This post follows a small designed binder for a transcriptional repressor from Actinomycetota.

Target sequence: MSRSNPRVLNTLERAGGFASAQEIYRLMQREGESIGLTTVYRSLQSLASEKIVDILRRDDGEAIFRLCGGAHHHHLVCKGCGDTVEIEGGEVEKWAKVIAEEYGFRDVGHTAEIFGLCEKC

Starting binder sequence: SKEDFKDFRDMFKKFMNAKGEADEDFQEVRELFEEFMKENPDIEDEDEFEEELDKLVEKHEDLFIAFFKEFDKFLN

Every structure and every change in binding described here was computed by a model; none of it was measured.

### F5M

It seems that the F5M variant would bind the target about as strongly as the incumbent, here the starting design. Binder residue 5 is in helix 1, and neither the original phenylalanine nor the new methionine held a lasting contact with the target. Swapping one greasy side chain for another where nothing is touched probably changes little. The incumbent stayed as it was.

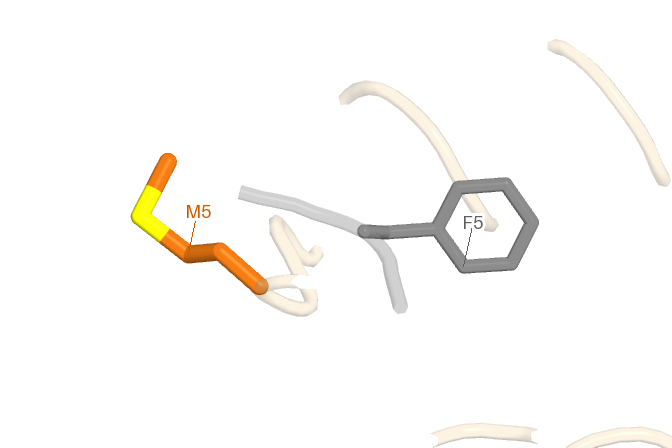
Close-up of F5M, with the old side chain in gray and the new one in orange; no target residue is close enough to be drawn. Only one of the repeated predictions is pictured each time, with dashes for its possible hydrogen bonds; only those that persist from model to model count as bonds in the text.

### K69I

The K69I variant's affinity for the target was estimated to be lower than the incumbent's. K69, in the binder's helix 4, made only loose contact with the target's Q22, Y41 and E62. I69 settled against E62, an acidic residue. The likely problem is charge: lysine can attract E62, while isoleucine offers it only a greasy surface. The mutation was dropped.

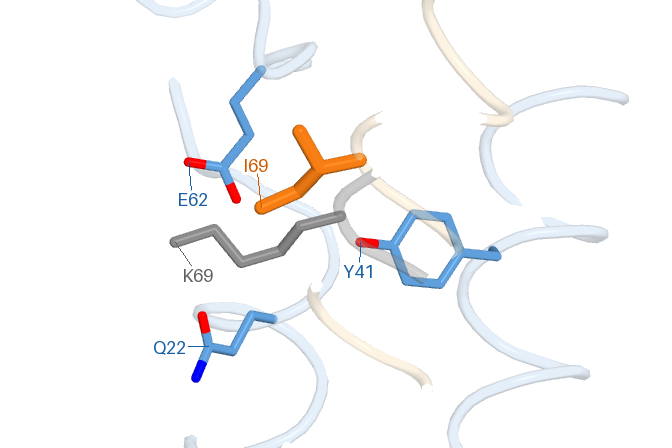
Close-up of K69I near target residues Q22, Y41 and E62.

### K69R

My guess, from the model, is that K69R leaves binding unchanged. On the binder, R69 formed salt bridges with the target's D60 and E62, where K69 had only brushed its neighbors. That looks like a gain, yet none was predicted. Perhaps lysine's positive charge already supplied most of the attraction. The incumbent kept its lysine.

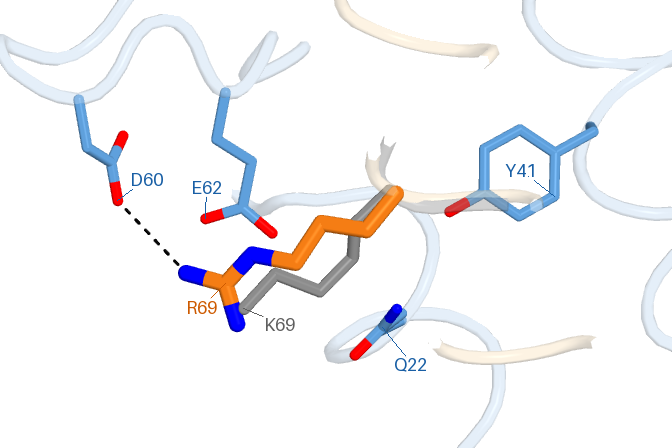
Close-up of K69R near target residues Q22, Y41, D60 and E62.

### K2F/I65M

Variant K2F/I65M, predicted target affinity versus the incumbent: higher. Binder residue 2, in the loop before helix 1, went from no lasting contact as lysine to packing on the target's Q45 as phenylalanine. In helix 4, I65 had touched only Q22; M65 reached Q22, Y25, R26 and L37, and its backbone hydrogen-bonded to Q22. Longer, flexible methionine may simply cover more surface, but the two mutations came together, so neither can claim the gain. Both were carried forward in the new incumbent.

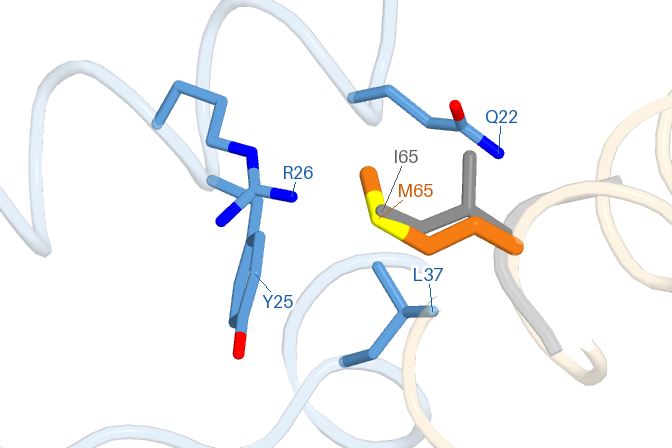
Close-up of I65M near target residues Q22, Y25, R26 and L37.

### M65E/D72W

It seems that the M65E/D72W variant would bind the target far less strongly than the incumbent. On the binder, E65 gained a salt bridge with the target's R26 but gave up contact with Y25. W72 spread over Y41, L44, Q45, I55, A63 and F65, while losing D72's hydrogen bonds to R57 and to the backbone of A63. The contact changes don't explain so large a drop; putting a charge where a greasy side chain had packed may be part of it. Neither mutation was kept.

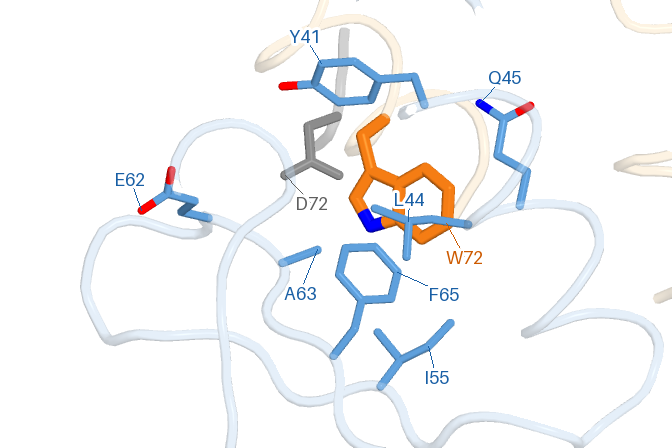
Close-up of D72W near target residues Y41, L44, Q45, I55, E62, A63 and F65.

### E50Q/D54Y

The E50Q/D54Y variant's affinity for the target was estimated to be far lower than the incumbent's. Both residues are in the binder's helix 3. E50 had a salt bridge with the target's R42 and a hydrogen bond to T39, while D54 hydrogen-bonded to T38, T39 and the backbone of L37, T38 and T39. With both replaced, the model could no longer place the binder reliably, so there are no new contacts to interpret. Tyrosine's bulk in place of a small aspartate is one plausible culprit, as is glutamine's lack of charge opposite R42. The incumbent stood.

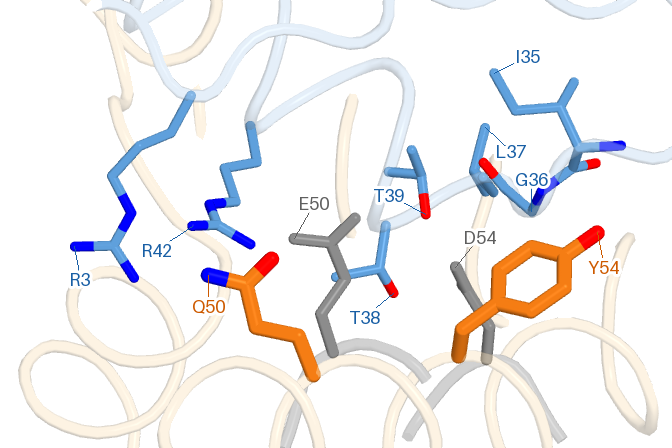
Close-up of E50Q/D54Y near target residues R3, I35, G36, L37, T38, T39 and R42.

### E50M/D72K

My guess, again from the model, is that E50M/D72K weakens binding. M50 still packed on the target's T38 and R42, but E50's salt bridge with R42 and hydrogen bond to T39 were gone. K72 only grazed R57, where D72 had packed on Y41 and A63 and hydrogen-bonded to A63's backbone. Both swaps remove a negative charge near target arginines, which probably hurts, though their shares can't be separated. The incumbent was unchanged.

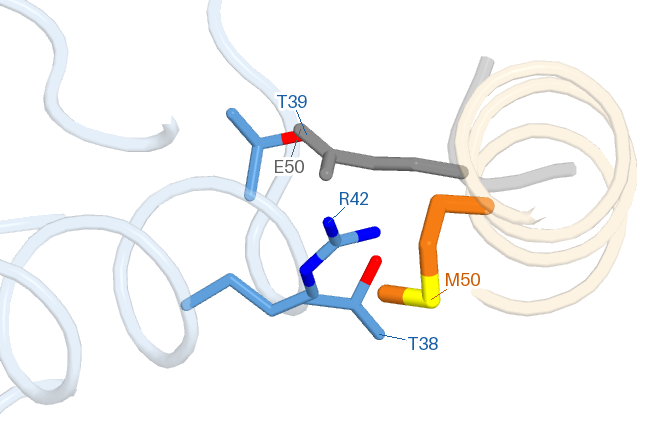
Close-up of E50M near target residues T38, T39 and R42.

### F8W/M65N

Variant F8W/M65N, predicted target affinity versus the incumbent: lower. In the binder's helix 1, W8 kept F8's contacts with the target's T38 and R42, lost Y41, and added M1 and a hydrogen bond to Q45. N65 kept only Q22 of the four residues M65 had packed against, and lost the backbone hydrogen bond. Short, polar asparagine is a poor stand-in for methionine's greasy reach, which may be the main cost, but the pair was tested only together. Neither was adopted.

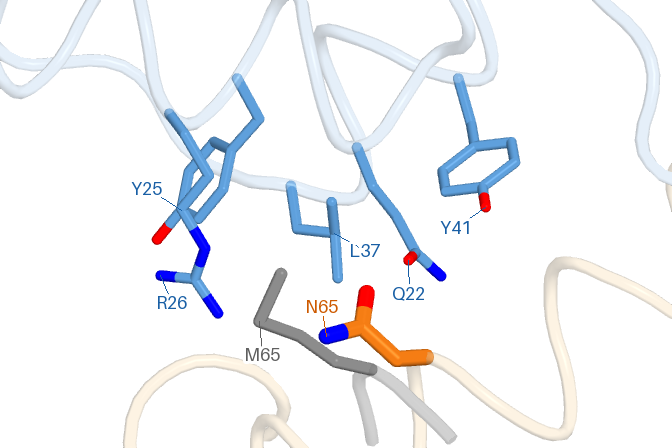
Close-up of M65N near target residues Q22, Y25, R26, L37 and Y41.

### V57Q

It seems that the V57Q variant would bind the target less strongly than the incumbent. V57, in the binder's helix 3, packed on the target's L37. Q57 gave up that contact for hydrogen bonds to T38's side chain and backbone, and nearby D54 lost its bond to the backbone of T39. A polar side chain is probably a poor match for greasy L37, and the new hydrogen bonds didn't make up for it. Valine stayed.

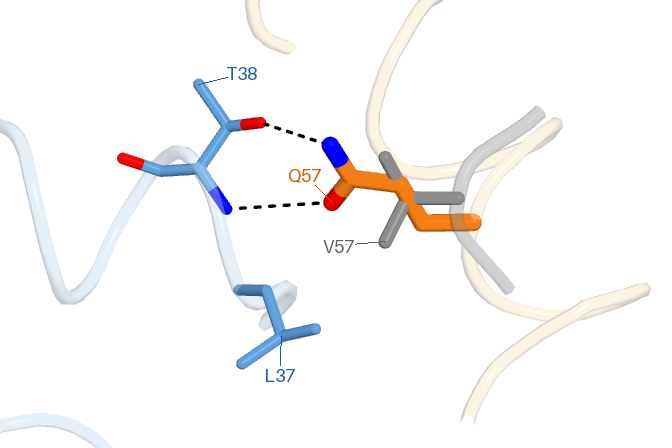
Close-up of V57Q near target residues L37 and T38.

### E61L

The E61L variant's affinity for the target was estimated to be higher than the incumbent's. Binder residue 61 is in helix 4, where E61 both packed on and hydrogen-bonded to the target's Y25. L61 kept the packing and lost the hydrogen bond. Leucine's greasy side chain likely suits the aromatic ring better than a charged one. The gain came despite the loss of a salt bridge between the binder's E46 and the target's R42. E61L joined the incumbent.

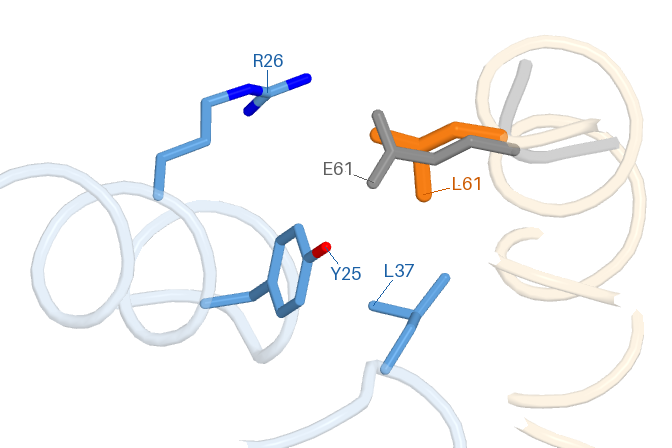
Close-up of E61L near target residues Y25, R26 and L37.

### F8W/M65I

My guess, following the prediction, is that F8W/M65I weakens binding. On the binder, W8 now packed only on the target's R42, whereas F8 had also touched T38 and Y41. I65, the starting design's residue, packed on Q22 but lost Y25 and the backbone hydrogen bond to Q22. Isoleucine's shorter reach could explain part of the drop, with tryptophan's share unknown. The incumbent kept F8 and M65.

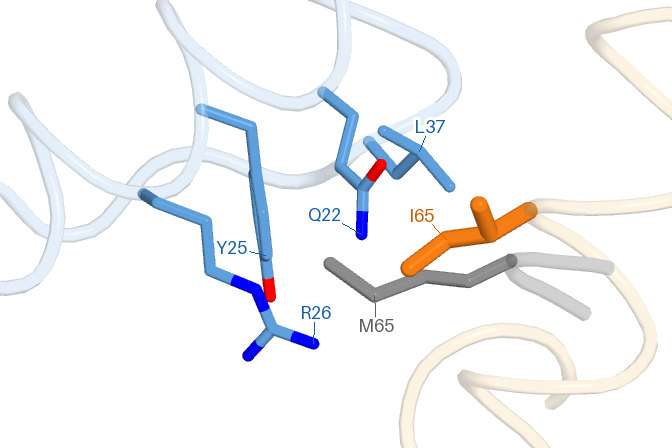
Close-up of M65I near target residues Q22, Y25, R26 and L37.

### E3A

Variant E3A, predicted target affinity versus the incumbent: similar. E3 sits in the binder's opening loop, and neither it nor A3 held a lasting contact. A salt bridge between the binder's D47 and the target's R3 disappeared, with no visible penalty. Removing a side chain that touches nothing probably costs little. The mutation was not carried forward.

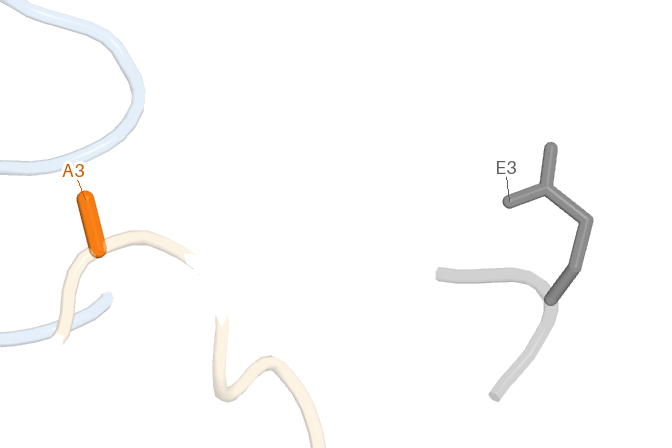
Close-up of E3A; no target residue is close enough to be drawn.

### V57P/L75M

It seems that the V57P/L75M variant would bind the target far less strongly than the incumbent. V57 packed on the target's L37 from the middle of helix 3, while L75, near the end of helix 4, lightly touched Y41, Q45 and R57. The model found no dependable placement for the variant. Proline tends to break helices, so V57P is the likelier cause, though L75M was not tested alone. The incumbent remained.

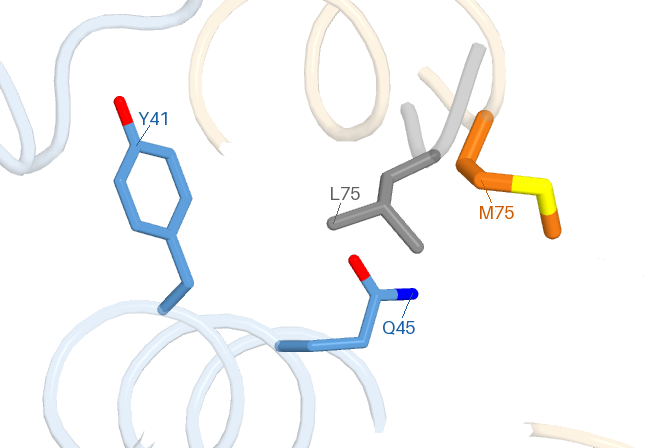
Close-up of L75M near target residues Y41 and Q45.

### F2K/D72N

The F2K/D72N variant's affinity for the target was estimated to be lower than the incumbent's. In this incumbent's pose, the binder's F2 had no lasting contact, and neither did K2. N72 still packed on the target's Y41, and its backbone still bonded to R57, but D72's contact with A63 and hydrogen bond to that residue's backbone were lost. Asparagine also eased a like-charge clash with E62, apparently without enough benefit. The lost bond may matter, but the mutations weren't separated. Both were rejected.

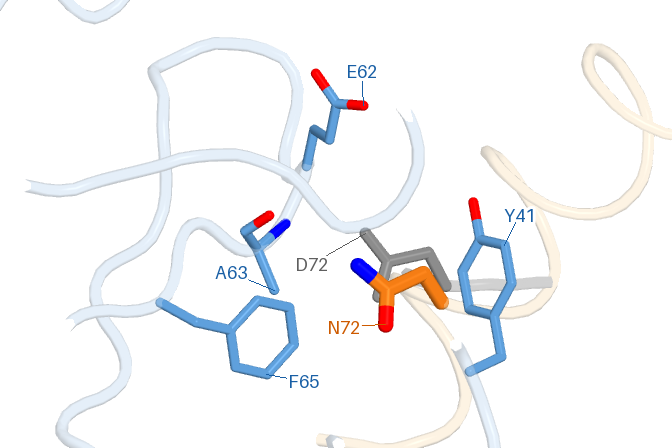
Close-up of D72N near target residues Y41, E62, A63 and F65.

### D54N

My guess, based on the model, is that D54N leaves binding unchanged. On the binder, N54 still packed on the target's G36 and T38 and hydrogen-bonded to T38 and T39, though it lost bonds to the backbone of L37 and T39. Asparagine is close to aspartate in size and still polar, which probably explains the tolerance. The incumbent kept D54.

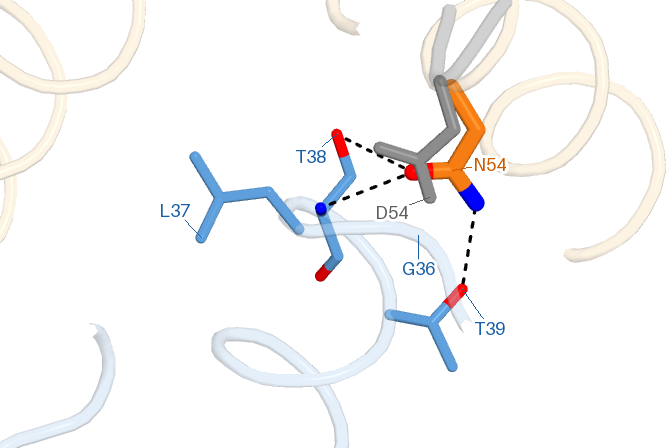
Close-up of D54N near target residues G36, L37, T38 and T39.

### L61F

Variant L61F, predicted target affinity versus the incumbent: far lower. F61 packed on the target's Y25, as L61 had, and added L37. Meanwhile, the binder's M65 lost its contact with Y25. The larger ring may crowd its neighbor, but these contacts don't account for so large a loss. Leucine stayed.

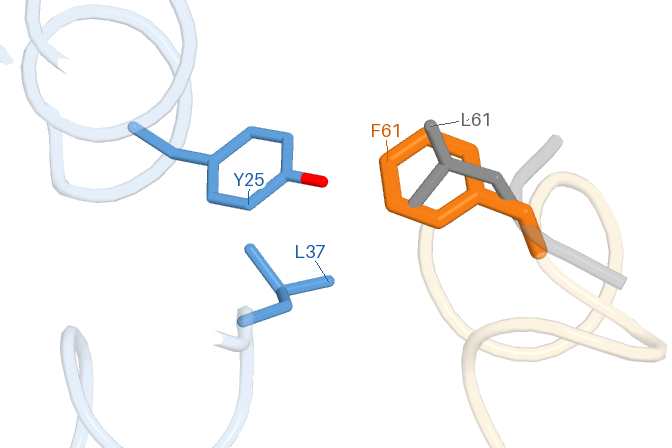
Close-up of L61F near target residues Y25 and L37.

### F5M/F68Y

It seems that the F5M/F68Y variant would bind the target more strongly than the incumbent. In the binder's helix 4, Y68 kept F68's packing on the target's L37, T38 and Y41 and added a hydrogen bond to T38. M5 now packed on T38 and R42, F2 reached Y41 and R42, and F8 let go of the target. Tyrosine's added hydroxyl, on a ring that still packs, is a likely contributor. F5M did nothing noticeable alone in the starting design, but that was a different background, so the credit stays shared. Both mutations entered the incumbent.

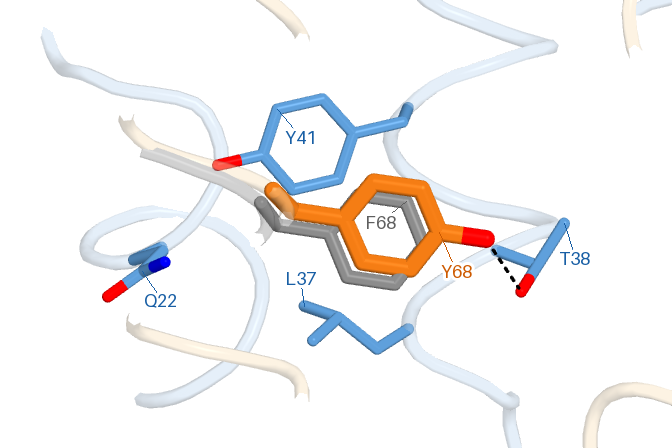
Close-up of F68Y near target residues Q22, L37, T38 and Y41.

### The overall best

That last variant is the overall best, carrying K2F, F5M, E61L, I65M and F68Y. It is predicted to bind far more strongly than the starting design.

Final binder sequence: SFEDMKDFRDMFKKFMNAKGEADEDFQEVRELFEEFMKENPDIEDEDEFEEELDKLVEKHLDLFMAFYKEFDKFLN

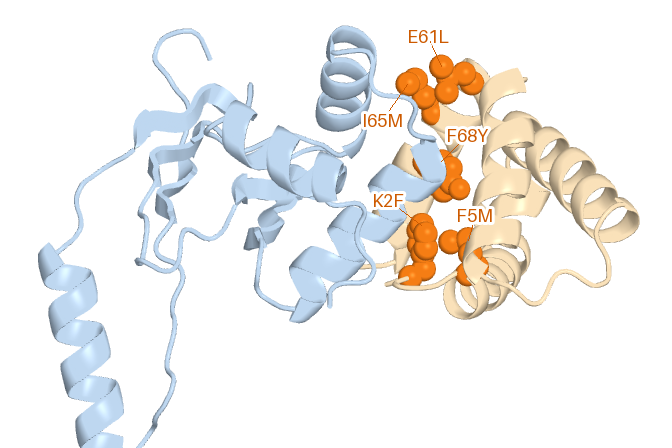
The whole final complex, with the target in pale blue, the binder in pale orange, and the side chains that differ from the start shown as orange spheres.

### What this target wants from a binder

The predictions favor a binder whose helices 3 and 4 carry most of the interface. In helix 4, position 61 wants a greasy side chain of moderate size against the target's Y25: leucine beat glutamate, and phenylalanine fared far worse. Position 65 seems to favor methionine, since every variant that replaced it did worse, though always alongside another mutation. Position 68 suits an aromatic ring, with tyrosine probably the better choice. Position 69 should stay positive, facing D60 and E62; lysine and arginine looked equivalent.

In helix 3, keep valine at 57 against L37, avoiding polar glutamine and probably proline. Position 54 wants a small, polar side chain that can hydrogen-bond around T38 and T39. Glutamate at 50, opposite R42, and aspartate at 72, bonded to A63's backbone, both look worth keeping, though their replacements were tested only in pairs. Phenylalanine at 2 and methionine at 5 came along with gains, but their own contributions remain unsettled.